Reshaping a nanobody against a Streptomyces DNA topoisomerase

The surface covered by the binder combines a helix, the edge of a set of strands and neighboring loops, with aromatic rings lying among small and charged side chains. It belongs to an ATP-hydrolyzing DNA topoisomerase from an unclassified Streptomyces, and the sequence may represent just one domain. All structures and binding changes described here are computed, not measured in the laboratory.

The target sequence is: MSLTDKRPERPVRYHHTDGLRAYVAHLNPYPPSLVHSPAIAFESENEDQTIFAQVAMQWNTWPPGELRSFANSTRTHEGGAHEQGFRTALTDLVNDYARRQRHLSADDEDITAEAAHEGLTAVVSVKLARPVFEGSTRTRLSNPEADAYVQKVVRQHLTDWLDHHPHDAAAIIRHILNSSTGRGME

The starting nanobody is: QVQLVESGGGLVQTGGSLRLSCAASGRSFSKFNMGWFRQAPGKEREFVSSIGWGARFTFYANSVKGRFTISRDNAKNTVYLQMNSLKAEDTAVYYCAASPEVGPFMDEPHAYDYWGQGTQVTVSS

Residues are numbered sequentially along each chain, not by an antibody scheme. At the outset, the binder's CDR2 lies along the target helix, with Trp53 against His26, Phe57 against Ala22, and Phe59 across Asp18, Gly19 and Ala22. In CDR3, Pro104 and Phe105 meet target Phe70, while Asp107 and Glu108 make polar contacts. Each step applies substitutions to the template, meaning the best binder so far.

In complex with the target, the G52M/F57Y variant is predicted to bind much more strongly. Both positions lie in CDR2. Tyr57 rests on target Ala22 as phenylalanine did, and Met52, like the glycine before it, makes no lasting contact. The differences appear nearby: binder Trp53 gains target Ala22 and Tyr23, Met106 gains target Gly19, and Val102 loses target Tyr23 and His26. The benefit may therefore come from a resettling of the loops, though neither substitution can be credited alone. This variant becomes the template.

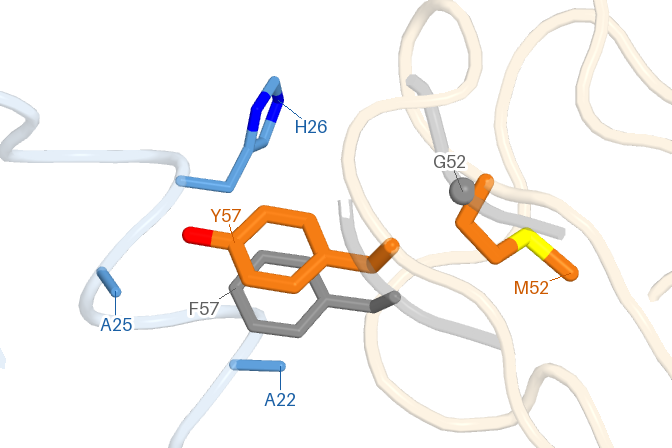
G52M/F57Y near target Ala22, Ala25 and His26, with old side chains in gray, new ones in orange and target residues in blue. Throughout, dashed lines are the polar contacts of just the one model drawn; some don't hold up in repeat predictions, and the text doesn't count them.

Under Y57Q/F105L, predicted affinity falls sharply. The variant has no reliably modelled placement, so only the old contacts offer guidance. Tyr57 covered target Ala22, and Phe105 lay against target Phe70, Ser73 and Ser125. Polar glutamine and smaller leucine probably cannot replace these broad, flat rings. The template stands.

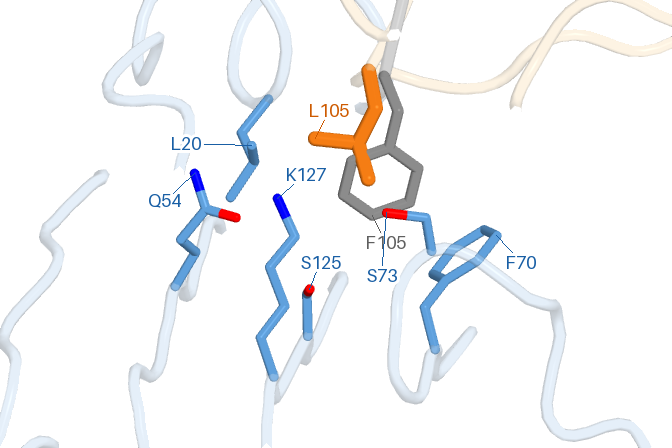
F105L laid onto the earlier design's pose, near target Phe70, Ser73 and Ser125.

With F59L/P104I, the modelled interaction is strongly disfavored, and again no dependable complex emerges. In the template, Phe59 spans target Asp18, Gly19 and Ala22, while Pro104 nestles among target Leu20, Tyr23 and Phe70. Both replacements are hydrophobic, suggesting that shape, or the backbone restraint of proline, matters beyond simple greasiness. Neither is kept.

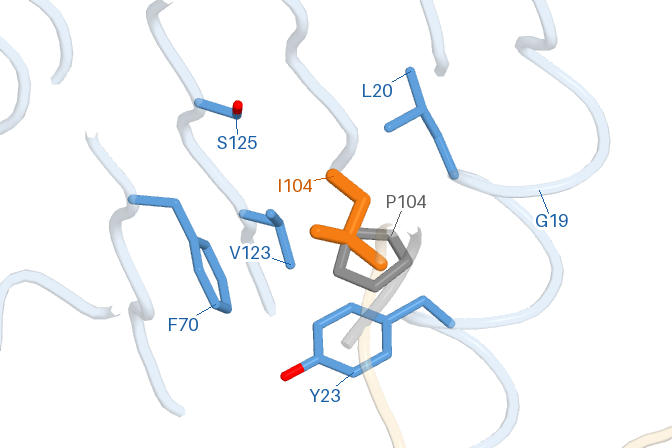
P104I beside target Leu20, Tyr23 and Phe70.

Swapped into the template, E101W/G103F/F105W/E108Y severely impairs predicted binding. These substitutions load CDR3 with large rings. Glu101 and Gly103 only grazed the target, but Phe105 was well seated, and Glu108 made a hydrogen bond to target Ser73 and a salt bridge to target Lys127. Crowding and the lost charge pair are plausible causes, although the variant's position is too uncertain to tell. It is discarded.

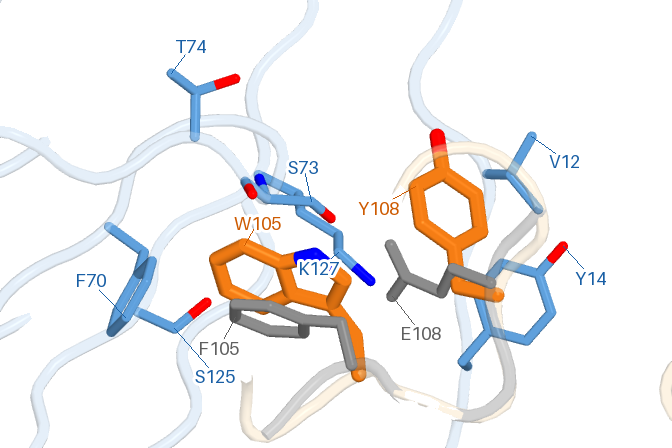
F105W/E108Y laid onto the earlier design's pose, near target Tyr14, Phe70, Ser73 and Lys127.

In terms of computed binding, S28T/M106Y is an improvement over the template. Position 28 in CDR1 has no persistent contact as either residue. In CDR3, Met106 touched only target Gly19, whereas Tyr106 spreads over His16, Asp18 and Gly19 and hydrogen bonds to Asp18. Binder Glu101 also gains a salt bridge to target Arg75, and His110 a hydrogen bond to target Ser73. A ring tipped with a hydroxyl suits this partly polar patch and is the likelier source of the gain. Both substitutions are carried forward.

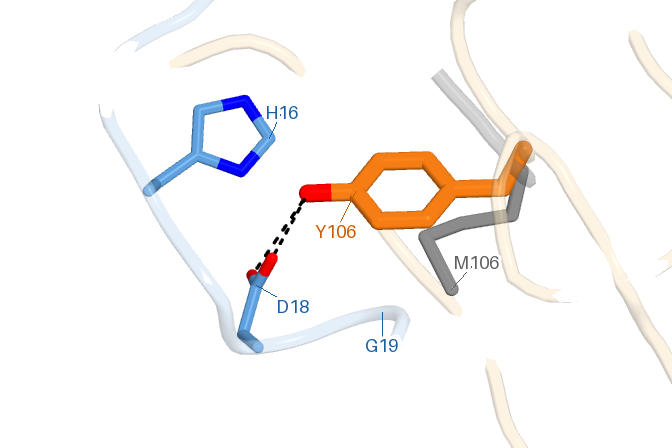
M106Y beside target His16, Asp18 and Gly19.

G103W/F105T appears highly detrimental to binding in the model. Trp103 leans on target Phe70, which glycine merely brushed, but Thr105 retains only target Ser73, giving up Phe70 and Ser125. The binder shifts, Tyr106 parts from target Asp18, and Phe59 leaves target Ala22. A ring at 103 does not seem to make up for one removed at 105, and the template is unchanged.

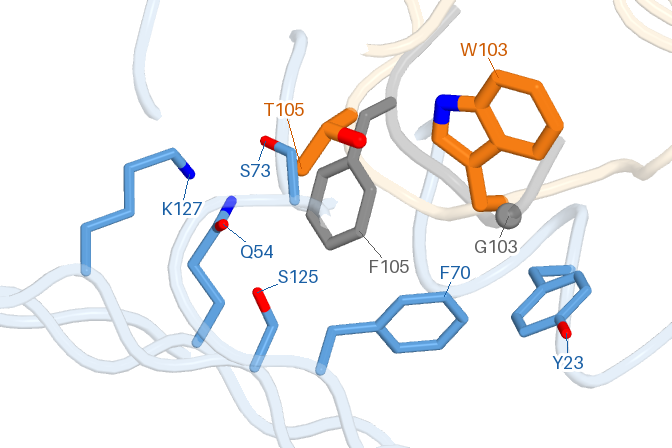
G103W/F105T near target Tyr23, Phe70, Ser73 and Ser125.

The E108Y/H110Y pair is predicted to be strongly affinity-reducing. Both original CDR3 residues hydrogen bonded to target Ser73, and Glu108 paired with target Lys127. The tyrosines make none of these bonds: Tyr108 lies against target Pro8, Tyr14 and Ser73, and Tyr110 against target Leu3 and Pro8. As the binder moves, its Trp53 and Tyr57 lose target Ala22. The new packing seems a poor exchange for the polar links, and the pair is dropped.

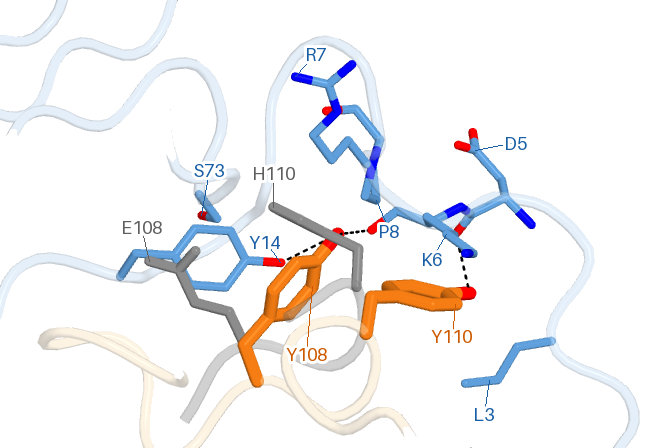
E108Y/H110Y near target Leu3, Pro8, Tyr14 and Ser73.

Under A55L/R56G/G103S/A111I, expected affinity goes up. In CDR2, Leu55 reaches target Ala25 and Pro29, where alanine made no stable contact, and Gly56 replaces an arginine that only skimmed the surface. In CDR3, Ser103 stays marginal and position 111 stays clear of the target. The binder settles differently, bringing Met52, Tyr57 and Val102 onto target Ala22, Ala25 and Tyr23, respectively, while Trp53 loses some packing and Glu101 its salt bridge. Wider nonpolar coverage of the helix may explain the gain. The whole set enters the template.

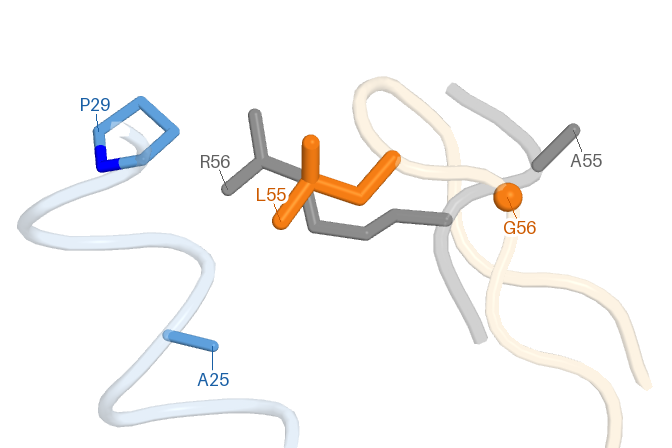
A55L/R56G near target Ala25 and Pro29, with the old binder laid onto the new pose.

With Y57F/Y106D, interaction with the target is predicted to be disfavored. Phe57 preserves the packing on target Ala22 and Ala25. Asp106, however, only brushes target His15, surrendering tyrosine's hydrogen bonds to His16 and Asp18 along with its ring contacts. A negative charge near target Asp18 may also be unwelcome. Position 106 is thus the stronger suspect, and both tyrosines stay.

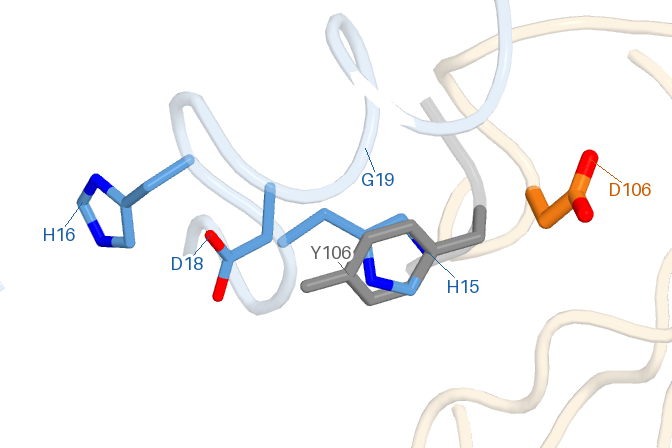
Y106D near target His15, His16, Asp18 and Gly19.

Introducing L55F/D107T into the template impairs modelled binding. Phe55 meets the same target residues as leucine, Ala25 and Pro29. Thr107 keeps the hydrogen bond to target His16 but loses aspartate's packing on Tyr14, while binder Phe105 picks up His16. The loss of that packing or of the charge may matter, but such modest differences do not settle the cause. The template is retained.

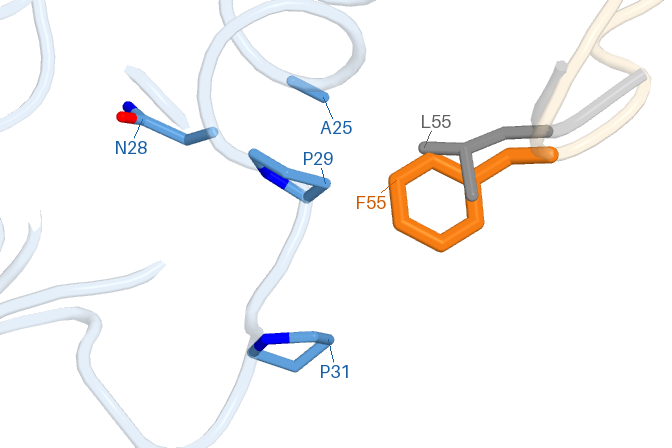
L55F beside target Ala25 and Pro29.

For predicted binding, Y57W/P104I is a large setback. Trp57 keeps target Ala22 but trades Ala25 for Asp18, and Ile104 holds target Leu20 and Tyr23 but loses Phe70. Binder Tyr106 also releases target Asp18, and Leu55 leaves target Ala25. The larger ring and branched chain may disturb their neighbors' fit as well as their own, and neither is adopted.

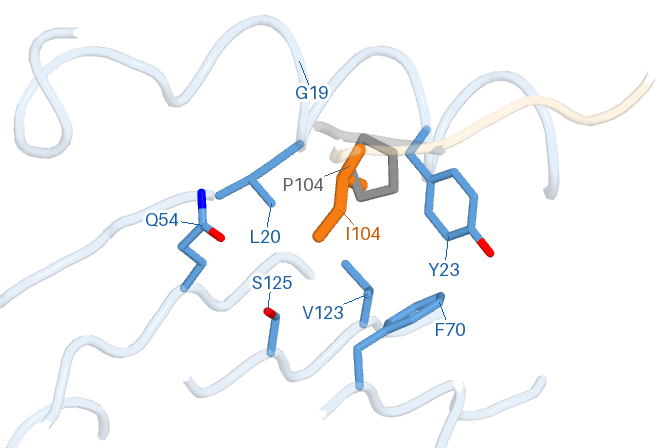
P104I near target Gly19, Leu20, Tyr23 and Phe70.

V102M/P104Q appears very damaging to computed binding. Met102 contacts target Tyr23 and His26 just as valine did, and Gln104 keeps all of proline's partners while adding target Gly19. The contacts alone therefore do not explain the result. Glutamine may place a polar amide in a largely nonpolar hollow, or free a loop that proline held in shape. The template remains as it was.

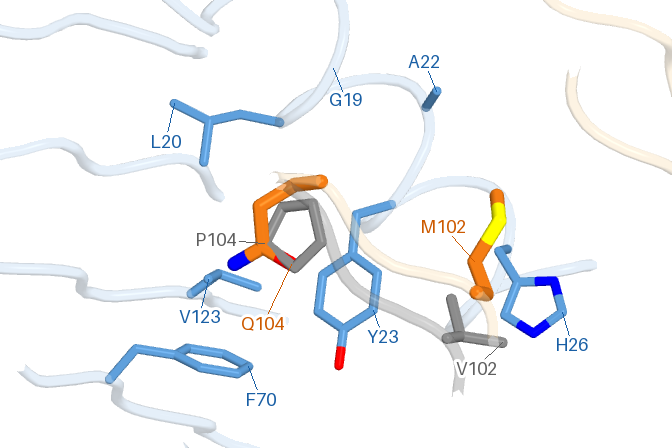
V102M/P104Q near target Leu20, Tyr23, His26 and Phe70.

The F105I/Y106P variant is expected to reduce affinity greatly. Ile105 still touches target Ser73 and Ser125 but not Phe70, and Pro106 keeps none of tyrosine's contacts with target His16, Asp18 and Gly19. The binder shifts, and its Glu108 loses the hydrogen bond to target Ser73. Removing both adjacent rings probably strips CDR3 of much of its grip, and the variant is set aside.

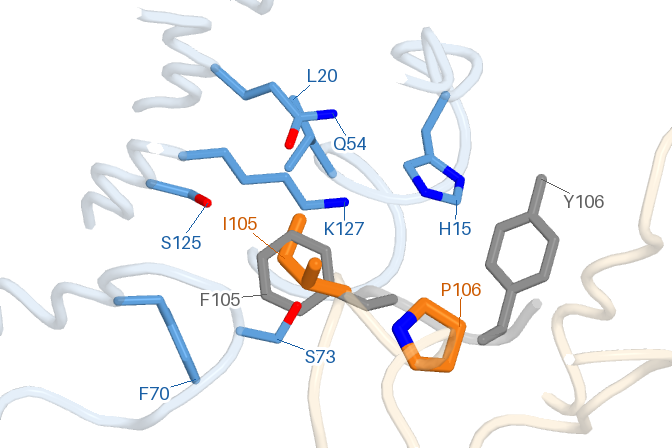
F105I/Y106P near target His15, Phe70, Ser73 and Ser125.

Under P104E/I111G, predicted affinity drops steeply, and no trustworthy arrangement of the complex is found. Ile111 had no regular target contact, although glycine there could loosen CDR3. Glu104 would bring a charge among target Leu20, Tyr23 and Phe70, likely a costly replacement for nonpolar proline. Neither substitution is kept.

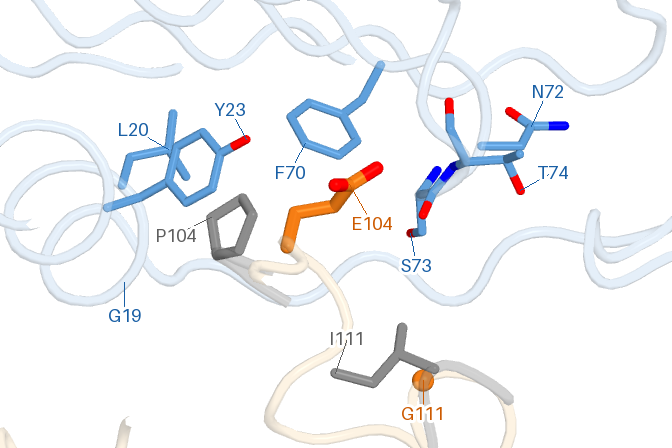
P104E/I111G laid onto the earlier design's pose, near target Leu20, Tyr23 and Phe70.

With N33D/W53G, the modelled interaction is favored. Position 33 in CDR1 has no consistent target contact before or after. Gly53 scarcely reaches target His26, on which tryptophan rested, and binder Leu55 loses target Ala25. Since contacts are only lost, they do not account for the gain; relief of crowding in CDR2 is one possibility. This variant becomes the template.

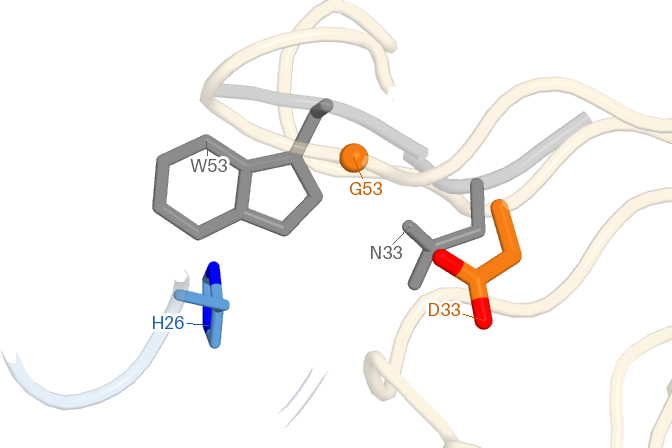
N33D/W53G near target His26.

Swapped into the template, F29I/V102P/P109E/H110G leaves predicted binding essentially unaltered. Binder position 29 remains away from the target, and Pro102 keeps target His26 while losing Tyr23. Glu109 and Gly110 give up only glancing contacts, with target Tyr14 and with Asn72 and Ser73, respectively. Binder Asp107 and Glu108 also stop packing on Tyr14. These contacts seem dispensable in this combination, but without a gain the template stays.

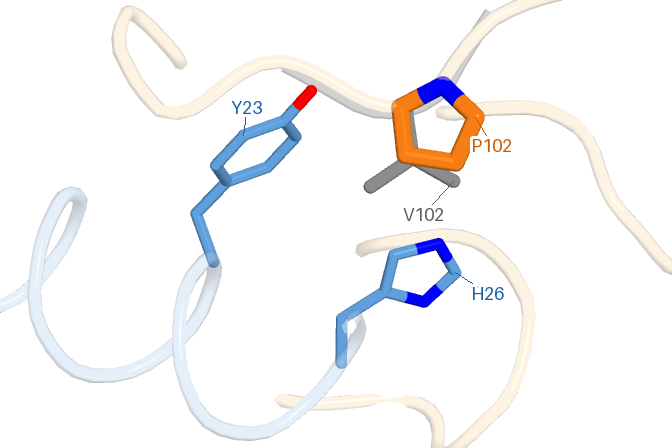
V102P beside target Tyr23 and His26.

In terms of expected binding, Y106S/E108I is a step backward. Ser106 has a hydroxyl but seems too short to reach tyrosine's partners, target His16, Asp18 and Gly19. Ile108 can form neither the hydrogen bond to target Ser73 nor the salt bridge to Lys127, and binder Asp107 loses its bond to target His16. The polar network of CDR3 is largely dismantled, and the variant is not kept.

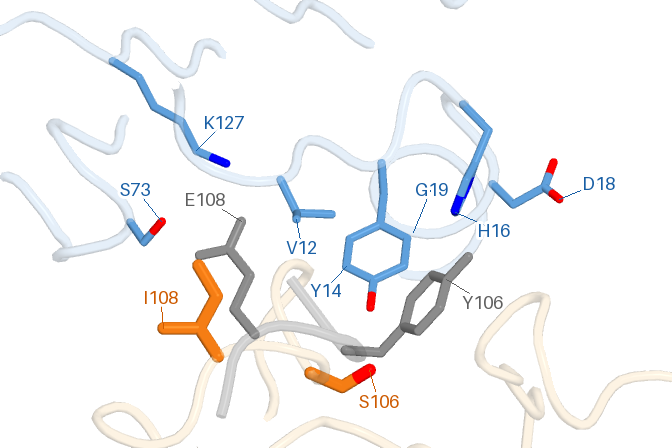
Y106S/E108I near target His16, Asp18, Ser73 and Lys127.

The best design overall is the template that emerges from N33D/W53G, also carrying S28T, G52M, A55L, R56G, F57Y, G103S, M106Y and A111I. It has a confidently modelled interface and is predicted to bind far better than the starting nanobody.

Its sequence is: QVQLVESGGGLVQTGGSLRLSCAASGRTFSKFDMGWFRQAPGKEREFVSSIMGGLGYTFYANSVKGRFTISRDNAKNTVYLQMNSLKAEDTAVYYCAASPEVSPFYDEPHIYDYWGQGTQVTVSS

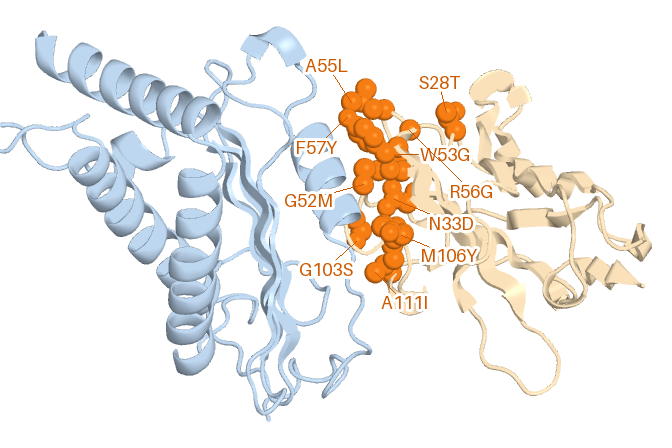
The final complex, with the target in pale blue, the binder in pale orange and side chains that differ from the start as orange spheres.

The predictions favor a binder that covers this target's helix with nonpolar side chains and secures the neighboring surface with polar bonds. In CDR2, that means rings at 57 and 59 over target Ala22, supported by Met52 and by Leu55 against target Pro29; a large residue at 53 is unnecessary. In CDR3, it means proline at 104 among target Leu20, Tyr23 and Phe70, phenylalanine at 105 against Phe70, and tyrosine at 106 bonding to His16 and Asp18. Acidic residues at 107 and 108 complete the interface, the first meeting target His16 and the second Ser73 and Lys127.

Because substitutions came in groups, these individual preferences remain inferences. Still, every variant that replaces Pro104, Phe105, Tyr106 or Glu108 is predicted to bind less well. The models thus argue against disturbing that core or adding bulky rings at 103 and 108, and favor exploring its margins, such as positions 53, 55, 109 and 110.